# Fitting a nanobody to an exposed strand of a Diabrotica transporter

This site on multidrug resistance-associated protein 4-like from Diabrotica posed a mixed chemical problem. Its strands offered backbone groups for hydrogen bonding, surrounded by greasy strand and helix side chains and bordered by charges. A binder had to accommodate all three kinds of surface at once.

The target, possibly a single domain of the protein: MRFANFTLITIAHRLQTIMQTDKVLLMDNGYLVECDHPYRLILKRGKFYDLVQQTGDATAAHLEDMAYKHFTQHHS

The starting nanobody: QLQLVESGGGLVQPGGSLRLSCEASGFTVSLYAMGWYRQAPGKQRELVAFIVINSQTEYADSVKGRFTISRDNAKNTVYLQMNSLRPEDTAIYYCAKFRQISNIIPVGKDNYWGKGTPVTVSS

Co-folded model of the target and the binder:
């Protein structure tokens, strides 16, 4: 799903907070689709990865970096 | 307005069982992902189990096979059945309503928490 520019900015801000967690649940119509650390979900290139990529190349790279830094900081 | 009230905690011998209850008011439990956390003295609050809207359940490795999360929608209540209890299960147990942002739940972020019910497993 593609979003308008200002909607993408709002989604990006919400994703920044999500990247600061150790575990996320991705839901689809009440079903649990993915459940892991956001960085590991990005590496799997599944539905969470697809959502992150919808924010655009620069923003997605920044979000991945945030998830990576949180992952290495809290999984030492 | 929103309220989670845990009950059923207490003192129990190793190998014993307890059933914790979490009665919710101000919202319908079946419309949200719900979970149980625990916090032992001097430790961080840790996720024990959760149940999502379609009733799929997940457990921490340390409790898998011994604990069962369930809910009774008619009573608007979530349960944690704890069997084969061990001293390391000693903690304050908290019921939580998970926060969902769009289709994502950041576990442990901005949960709505109950007051907790203490569980002591003592030899």
């Amino acid at each position: 799903m593609r979003f308008a520019n200002f909607t993408l900015i709002t989604i990006a801000h919400r994703l920044q907070t999500i990247m600061q967690t150790d575990k996320v649940l991705l839901m689809d119509n009440g079903y649990l689709v993915e459940c892991d650390h956001p960085y590991r979900l990005i590496l799997k290139r599944g539905k969470f990865y697809d959502l992150v990529q919808q924010t655009g190349d620069a923003t997605a790279a920044h979000l991945e970096d945030m998830a990576y830094k949180h992952f290495t900081q809290h999984h030492s | 307005q929103l309220q989670l009230v845990e009950s059923g905690g207490g003192l129990v011998q190793p190998g014993g069982s307890l059933r914790l209850s979490c009665e919710a008011s101000g919202f319908t439990v079946s419309l949200y992902a719900m979970g149980w956390y625990r916090q032992a003295p001097g430790k961080q609050r840790e996720l024990v189990a959760f149940i999502v809207i379609n009733s799929q359940t997940e457990y921490a490795d340390s409790v898998k096979g011994r604990f069962t999360i369930s809910r009774d929608n008619a009573k608007n209540t979530v349960y944690l059945q704890m069997n084969s209890l061990r001293p390391e299960d000693t903690a304050i147990y908290y019921c939580a309503k998970f926060r969902q942002i769009s289709n994502i739940i950041p576990v442990g972020k901005d949960n709505y928490w109950g007051k907790g019910t203490p569980v002591t497993v003592s030899s």

All structures and effects on binding were computed, and none was measured. Residues are numbered sequentially along each chain, without an antibody numbering scheme. Each step was built on and compared with the template, meaning the best design so far.

In the starting model, the binder's CDR3 loop formed backbone hydrogen bonds with target strand residues K23, L25 and M27, while CDR2 covered the neighbouring surface around target G30 and L32.

## Step 1: G108R

With G108R in CDR3, the nanobody was predicted to bind far worse. The glycine had made no stable target contact, and the variant could not be placed reliably, so the contacts left the loss unexplained.

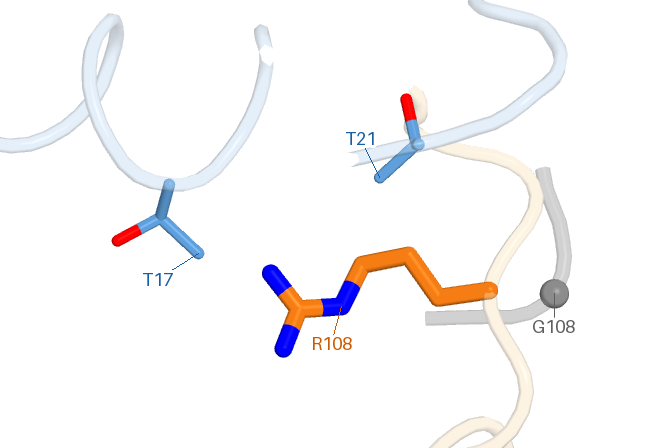
G108R beside target T17 and T21, with the old side chain in gray, the new one in orange and target residues in blue. Each close-up shows one of several predicted models, with close polar atoms joined by dashes; some don't hold up in repeat predictions, and the text doesn't count them.

## Step 2: Q56N

The CDR2 swap Q56N sent computed binding sharply down. The glutamine had hydrogen-bonded to the backbone of target L32. A shorter amide may have left that group without a partner, although there was no dependable model of the variant to confirm it.

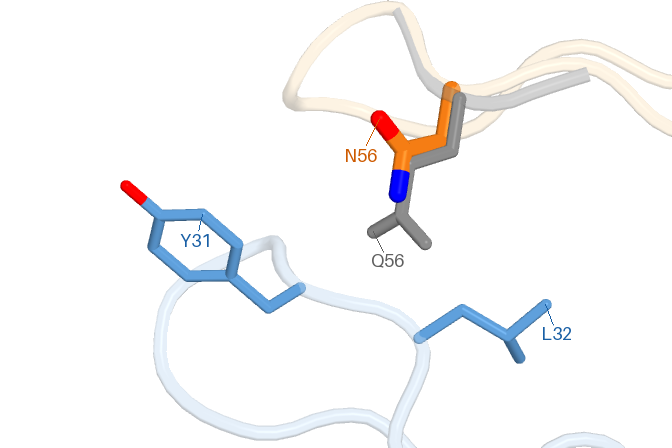
Q56N near target Y31 and L32.

## Step 3: N54P

N54P, also in CDR2, was predicted to impair binding. The asparagine had shared a backbone hydrogen bond with target G30 and rested against G30 and Y31, whereas proline only grazed G30. Proline lacks a backbone NH and restricts loop shape, either of which could have disrupted the pairing. New packing between binder N103 and target M27 did not compensate.

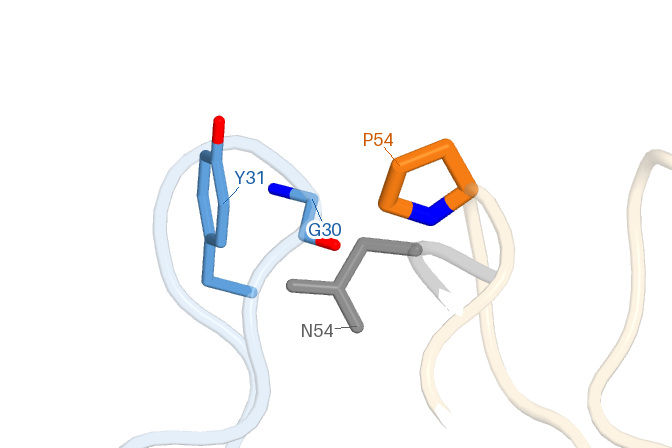
N54P alongside target G30 and Y31.

## Step 4: I101R

Predicted affinity fell with I101R in CDR3. Isoleucine had lain against target helix residue R14, but the new arginine hardly reached it, plausibly because like charges repel. Binder I105 also lost its packing against target L25 and M27, suggesting that the disturbance spread along the loop.

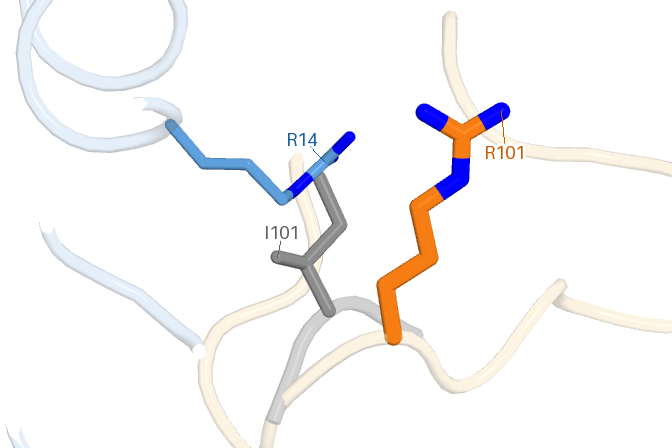
I101R next to target R14.

## Step 5: Q100I

The CDR3 variant Q100I was predicted to bind much worse. The glutamine had only brushed target M27, and the variant had no trustworthy bound structure. So slight a contact did not account for so large a drop.

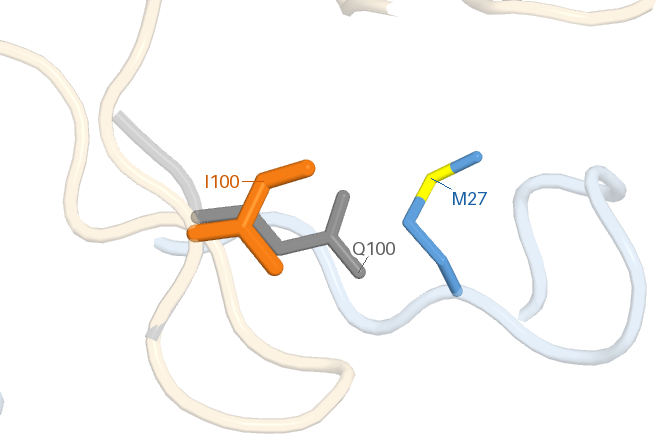
Q100I near target M27.

## Step 6: F50R+N54F+V107G+K109V

Combining F50R+N54F+V107G+K109V drove computed binding far down, leaving the bound arrangement uncertain. In CDR2, F50 had covered target L25 and L32, and N54 had paired with target G30. In CDR3, V107 had contacted target K23 and L25, and K109 had leaned on target Q20 and T21. Removing hydrophobic cover from the strand was a plausible cost, but no individual swap could be blamed.

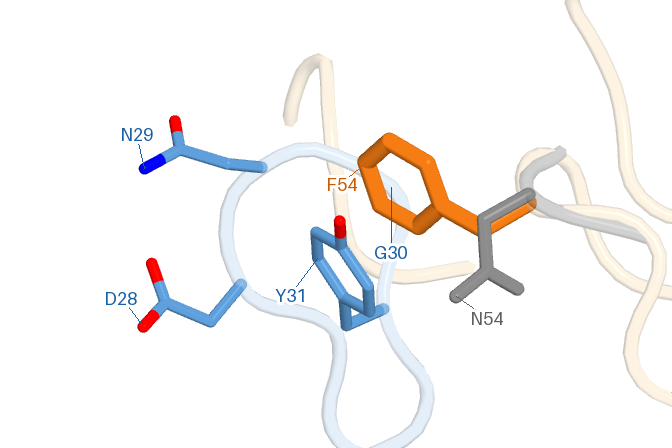
N54F near target D28, N29, G30 and Y31, with the variant overlaid on the earlier design's pose.

## Step 7: Q56L

Q56L in CDR2 was predicted to impair binding severely, and no reliable complex emerged. Leucine's side chain cannot make glutamine's hydrogen bond to the backbone of target L32. Together with step 2, this suggested that the interface depended on a polar partner reaching that backbone.

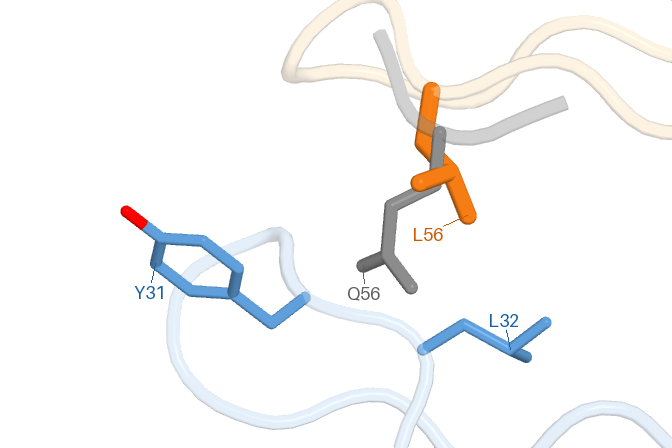
Q56L beside target Y31 and L32.

## Step 8: N103V

After N103V in CDR3, predicted affinity fell steeply. The asparagine had hydrogen-bonded to the backbone of target M27 through both its main chain and its side chain. Valine lacks the side-chain amide, a likely reason for the loss, though the variant's placement was too uncertain to check.

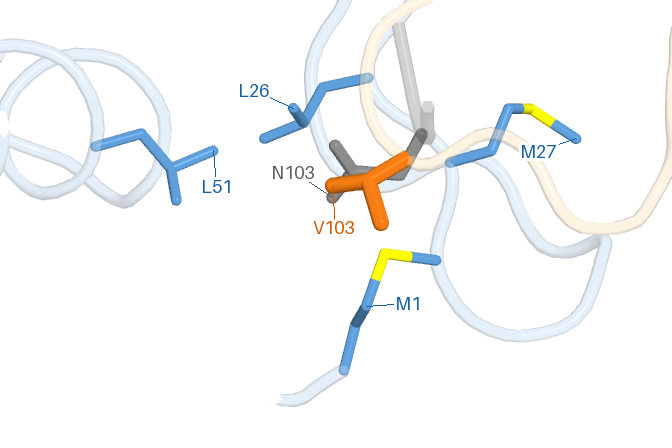
N103V among target M1, L26, M27 and L51.

## Step 9: F50W

The CDR2 swap F50W was predicted to make binding far worse. Phenylalanine had sat against target L25 and L32, and the tryptophan variant yielded no credible binding geometry. Since both are aromatic, the larger ring may simply not have fitted. The starting design remained the template.

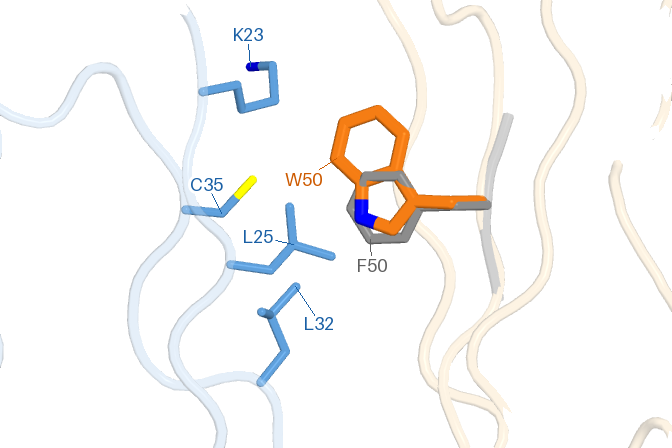
F50W with target K23, L25, L32 and C35.

## Step 10: S102D

With S102D in CDR3, the nanobody was predicted to bind better. Serine had made no lasting contact, while aspartate formed a salt bridge with target R14. The gain probably came from giving that positive charge a partner, consistent with the penalty for arginine at neighbouring binder position 101. This variant became the template.

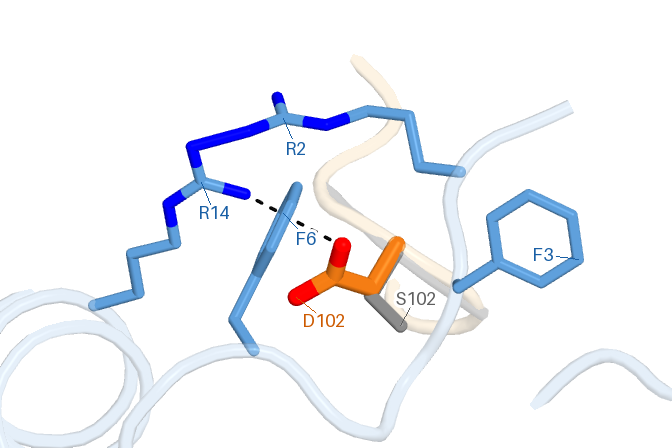
S102D with target R2, F3, F6 and R14.

## Step 11: V52T+Q56N+P106L+G108R

Predicted affinity rose with V52T+Q56N+P106L+G108R, and all four swaps entered the template. The nanobody shifted on the target. In CDR3, L106 kept the proline's contacts with target I18 and T21, while R108 added a hydrogen bond to the backbone of target Q20 and packing against T21.

In CDR2, T52 stayed against target M27, and N56 traded the bond to target L32 for contact with G30. Binder I53 and N54 let go of target G30, and binder F50 gained target M27. Binder E58 now touched target L32 and hydrogen-bonded to its backbone.

Q56N and G108R had each been very harmful alone in the starting design, so context evidently mattered. Binder E58 may have taken over the glutamine's role, but no single swap could be credited with the gain.

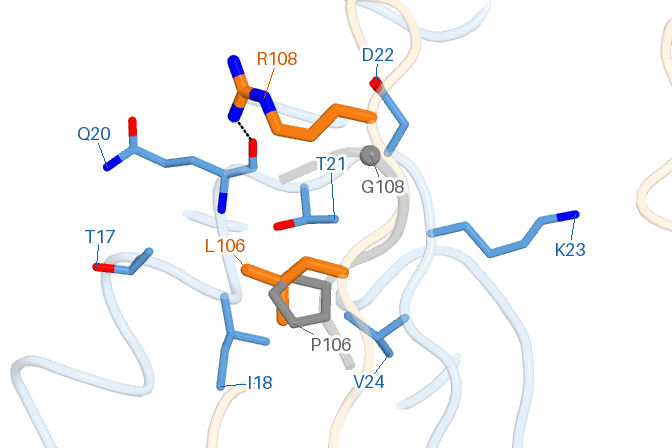
P106L+G108R with target T17, I18, Q20, T21, D22, K23 and V24.

## Step 12: F50M+N56D+I104R+I105L

Computed binding went down heavily with F50M+N56D+I104R+I105L, and the complex could not be modelled with confidence. Binder I104 had nestled among target I18, V24, L26 and F48. Binder F50 and I105 had both covered target L25 and M27, and binder N56 had touched target G30. Forcing arginine into a hydrophobic cluster was a plausible cause, though the other swaps could have contributed.

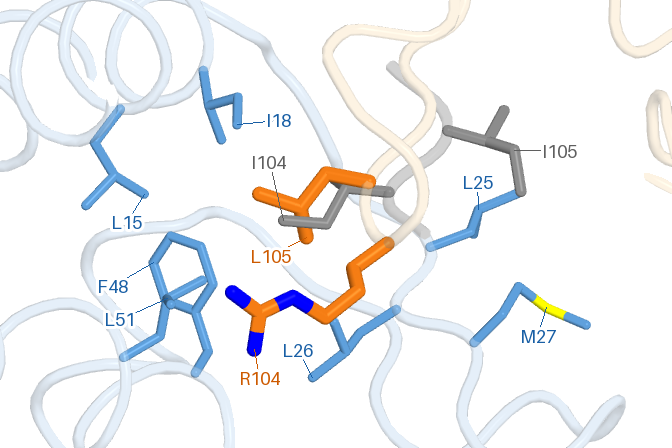
I104R+I105L with target L15, I18, L25, L26, M27, F48 and L51, the variant superimposed on the earlier design's pose.

## Step 13: I105V

I105V in CDR3 left predicted affinity essentially unchanged. Valine preserved the backbone hydrogen bond and packing with target L25 but no longer reached target M27, so that contact appeared dispensable here. The template kept isoleucine.

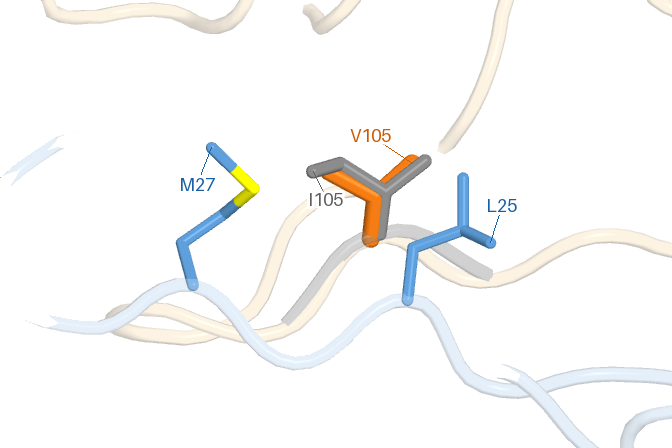
I105V beside target L25 and M27.

## Step 14: L106S

L106S in CDR3 was predicted to impair binding greatly. Leucine had touched target I18 and T21, whereas serine retained only T21. Binder I101 also lost target T17, and binder I104 lost target V24. Both proline and leucine had supplied nonpolar bulk against target I18, which may have helped seat the surrounding loop.

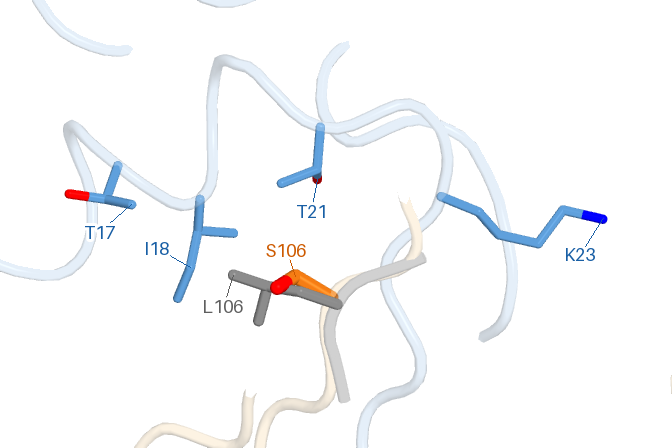
L106S near target T17, I18, T21 and K23.

## Step 15: K109Y

The CDR3 variant K109Y was predicted to bind worse. Tyrosine kept the lysine's backbone hydrogen bond and packing with target D22, but exchanged a bond to the backbone of target H74 for one to target K23. Binder D110 also came close to target D22. Losing a positive charge where two acids approached each other probably added to the cost.

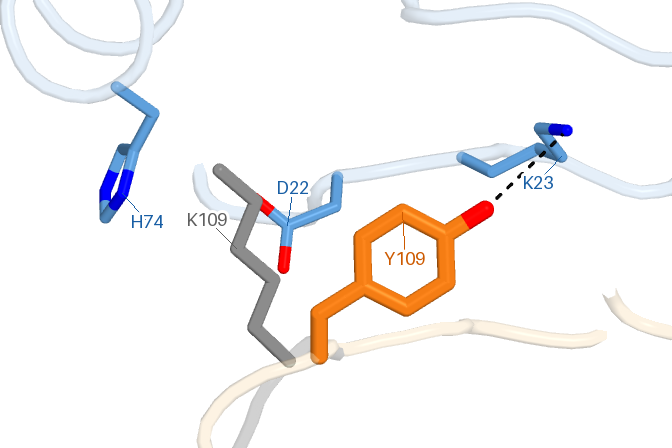
K109Y with target D22, K23 and H74.

## Step 16: I101V

Computed binding went down with I101V in CDR3. Isoleucine had spanned target helix residues R14, T17 and I18, and the shorter valine missed T17. Binder K109 also stopped packing against target D22. Isoleucine's extra reach seemed useful here, and the template retained it.

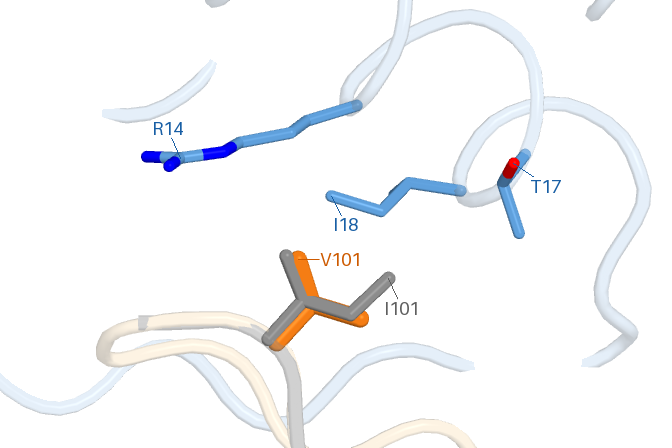
I101V beside target R14, T17 and I18.

## The resulting design and what the target favored

The best design came from step 11 and carried V52T+Q56N+S102D+P106L+G108R. It was predicted to bind far better than the start, with moderate confidence in the modelled interface.

Its sequence: QLQLVESGGGLVQPGGSLRLSCEASGFTVSLYAMGWYRQAPGKQRELVAFITINSNTEYADSVKGRFTISRDNAKNTVYLQMNSLRPEDTAIYYCAKFRQIDNIILVRKDNYWGKGTPVTVSS

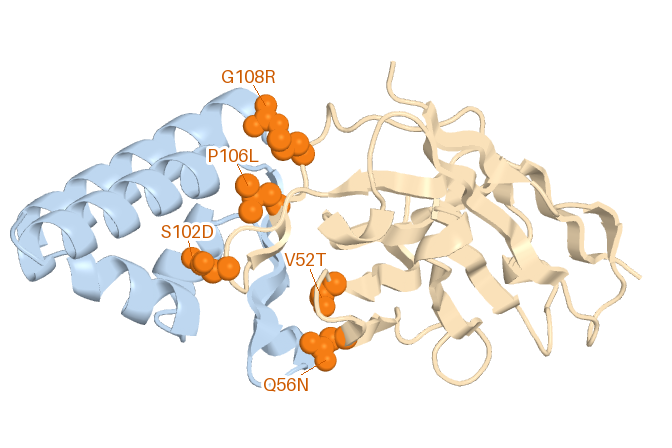
The whole final complex, with the target in pale blue, the binder in pale orange and side chains that differ from the start as orange spheres.

The predictions favored a CDR3 whose backbone paired with the target strand through binder N103, I105 and V107, with hydrophobic I101, I104 and L106 gathered around target I18. Isoleucine did better than valine at binder position 101, while either served at 105. At the edges, the models preferred complementary charges: an acid at binder 102 for target R14, and lysine at binder 109 near target D22. In CDR2, they favored phenylalanine at 50 and a polar side chain reaching the backbone of target L32, supplied by Q56 or E58 depending on the pose.

The predictions argued against a positive charge facing target R14, a larger ring at binder 50, valine in place of the amide at 103, and a small polar residue at 106. Charge at binder 104 was also suspect, though never tested alone. Binder N56 and R108 were favored only in combination with the other retained swaps, so they should not be assumed to transfer singly.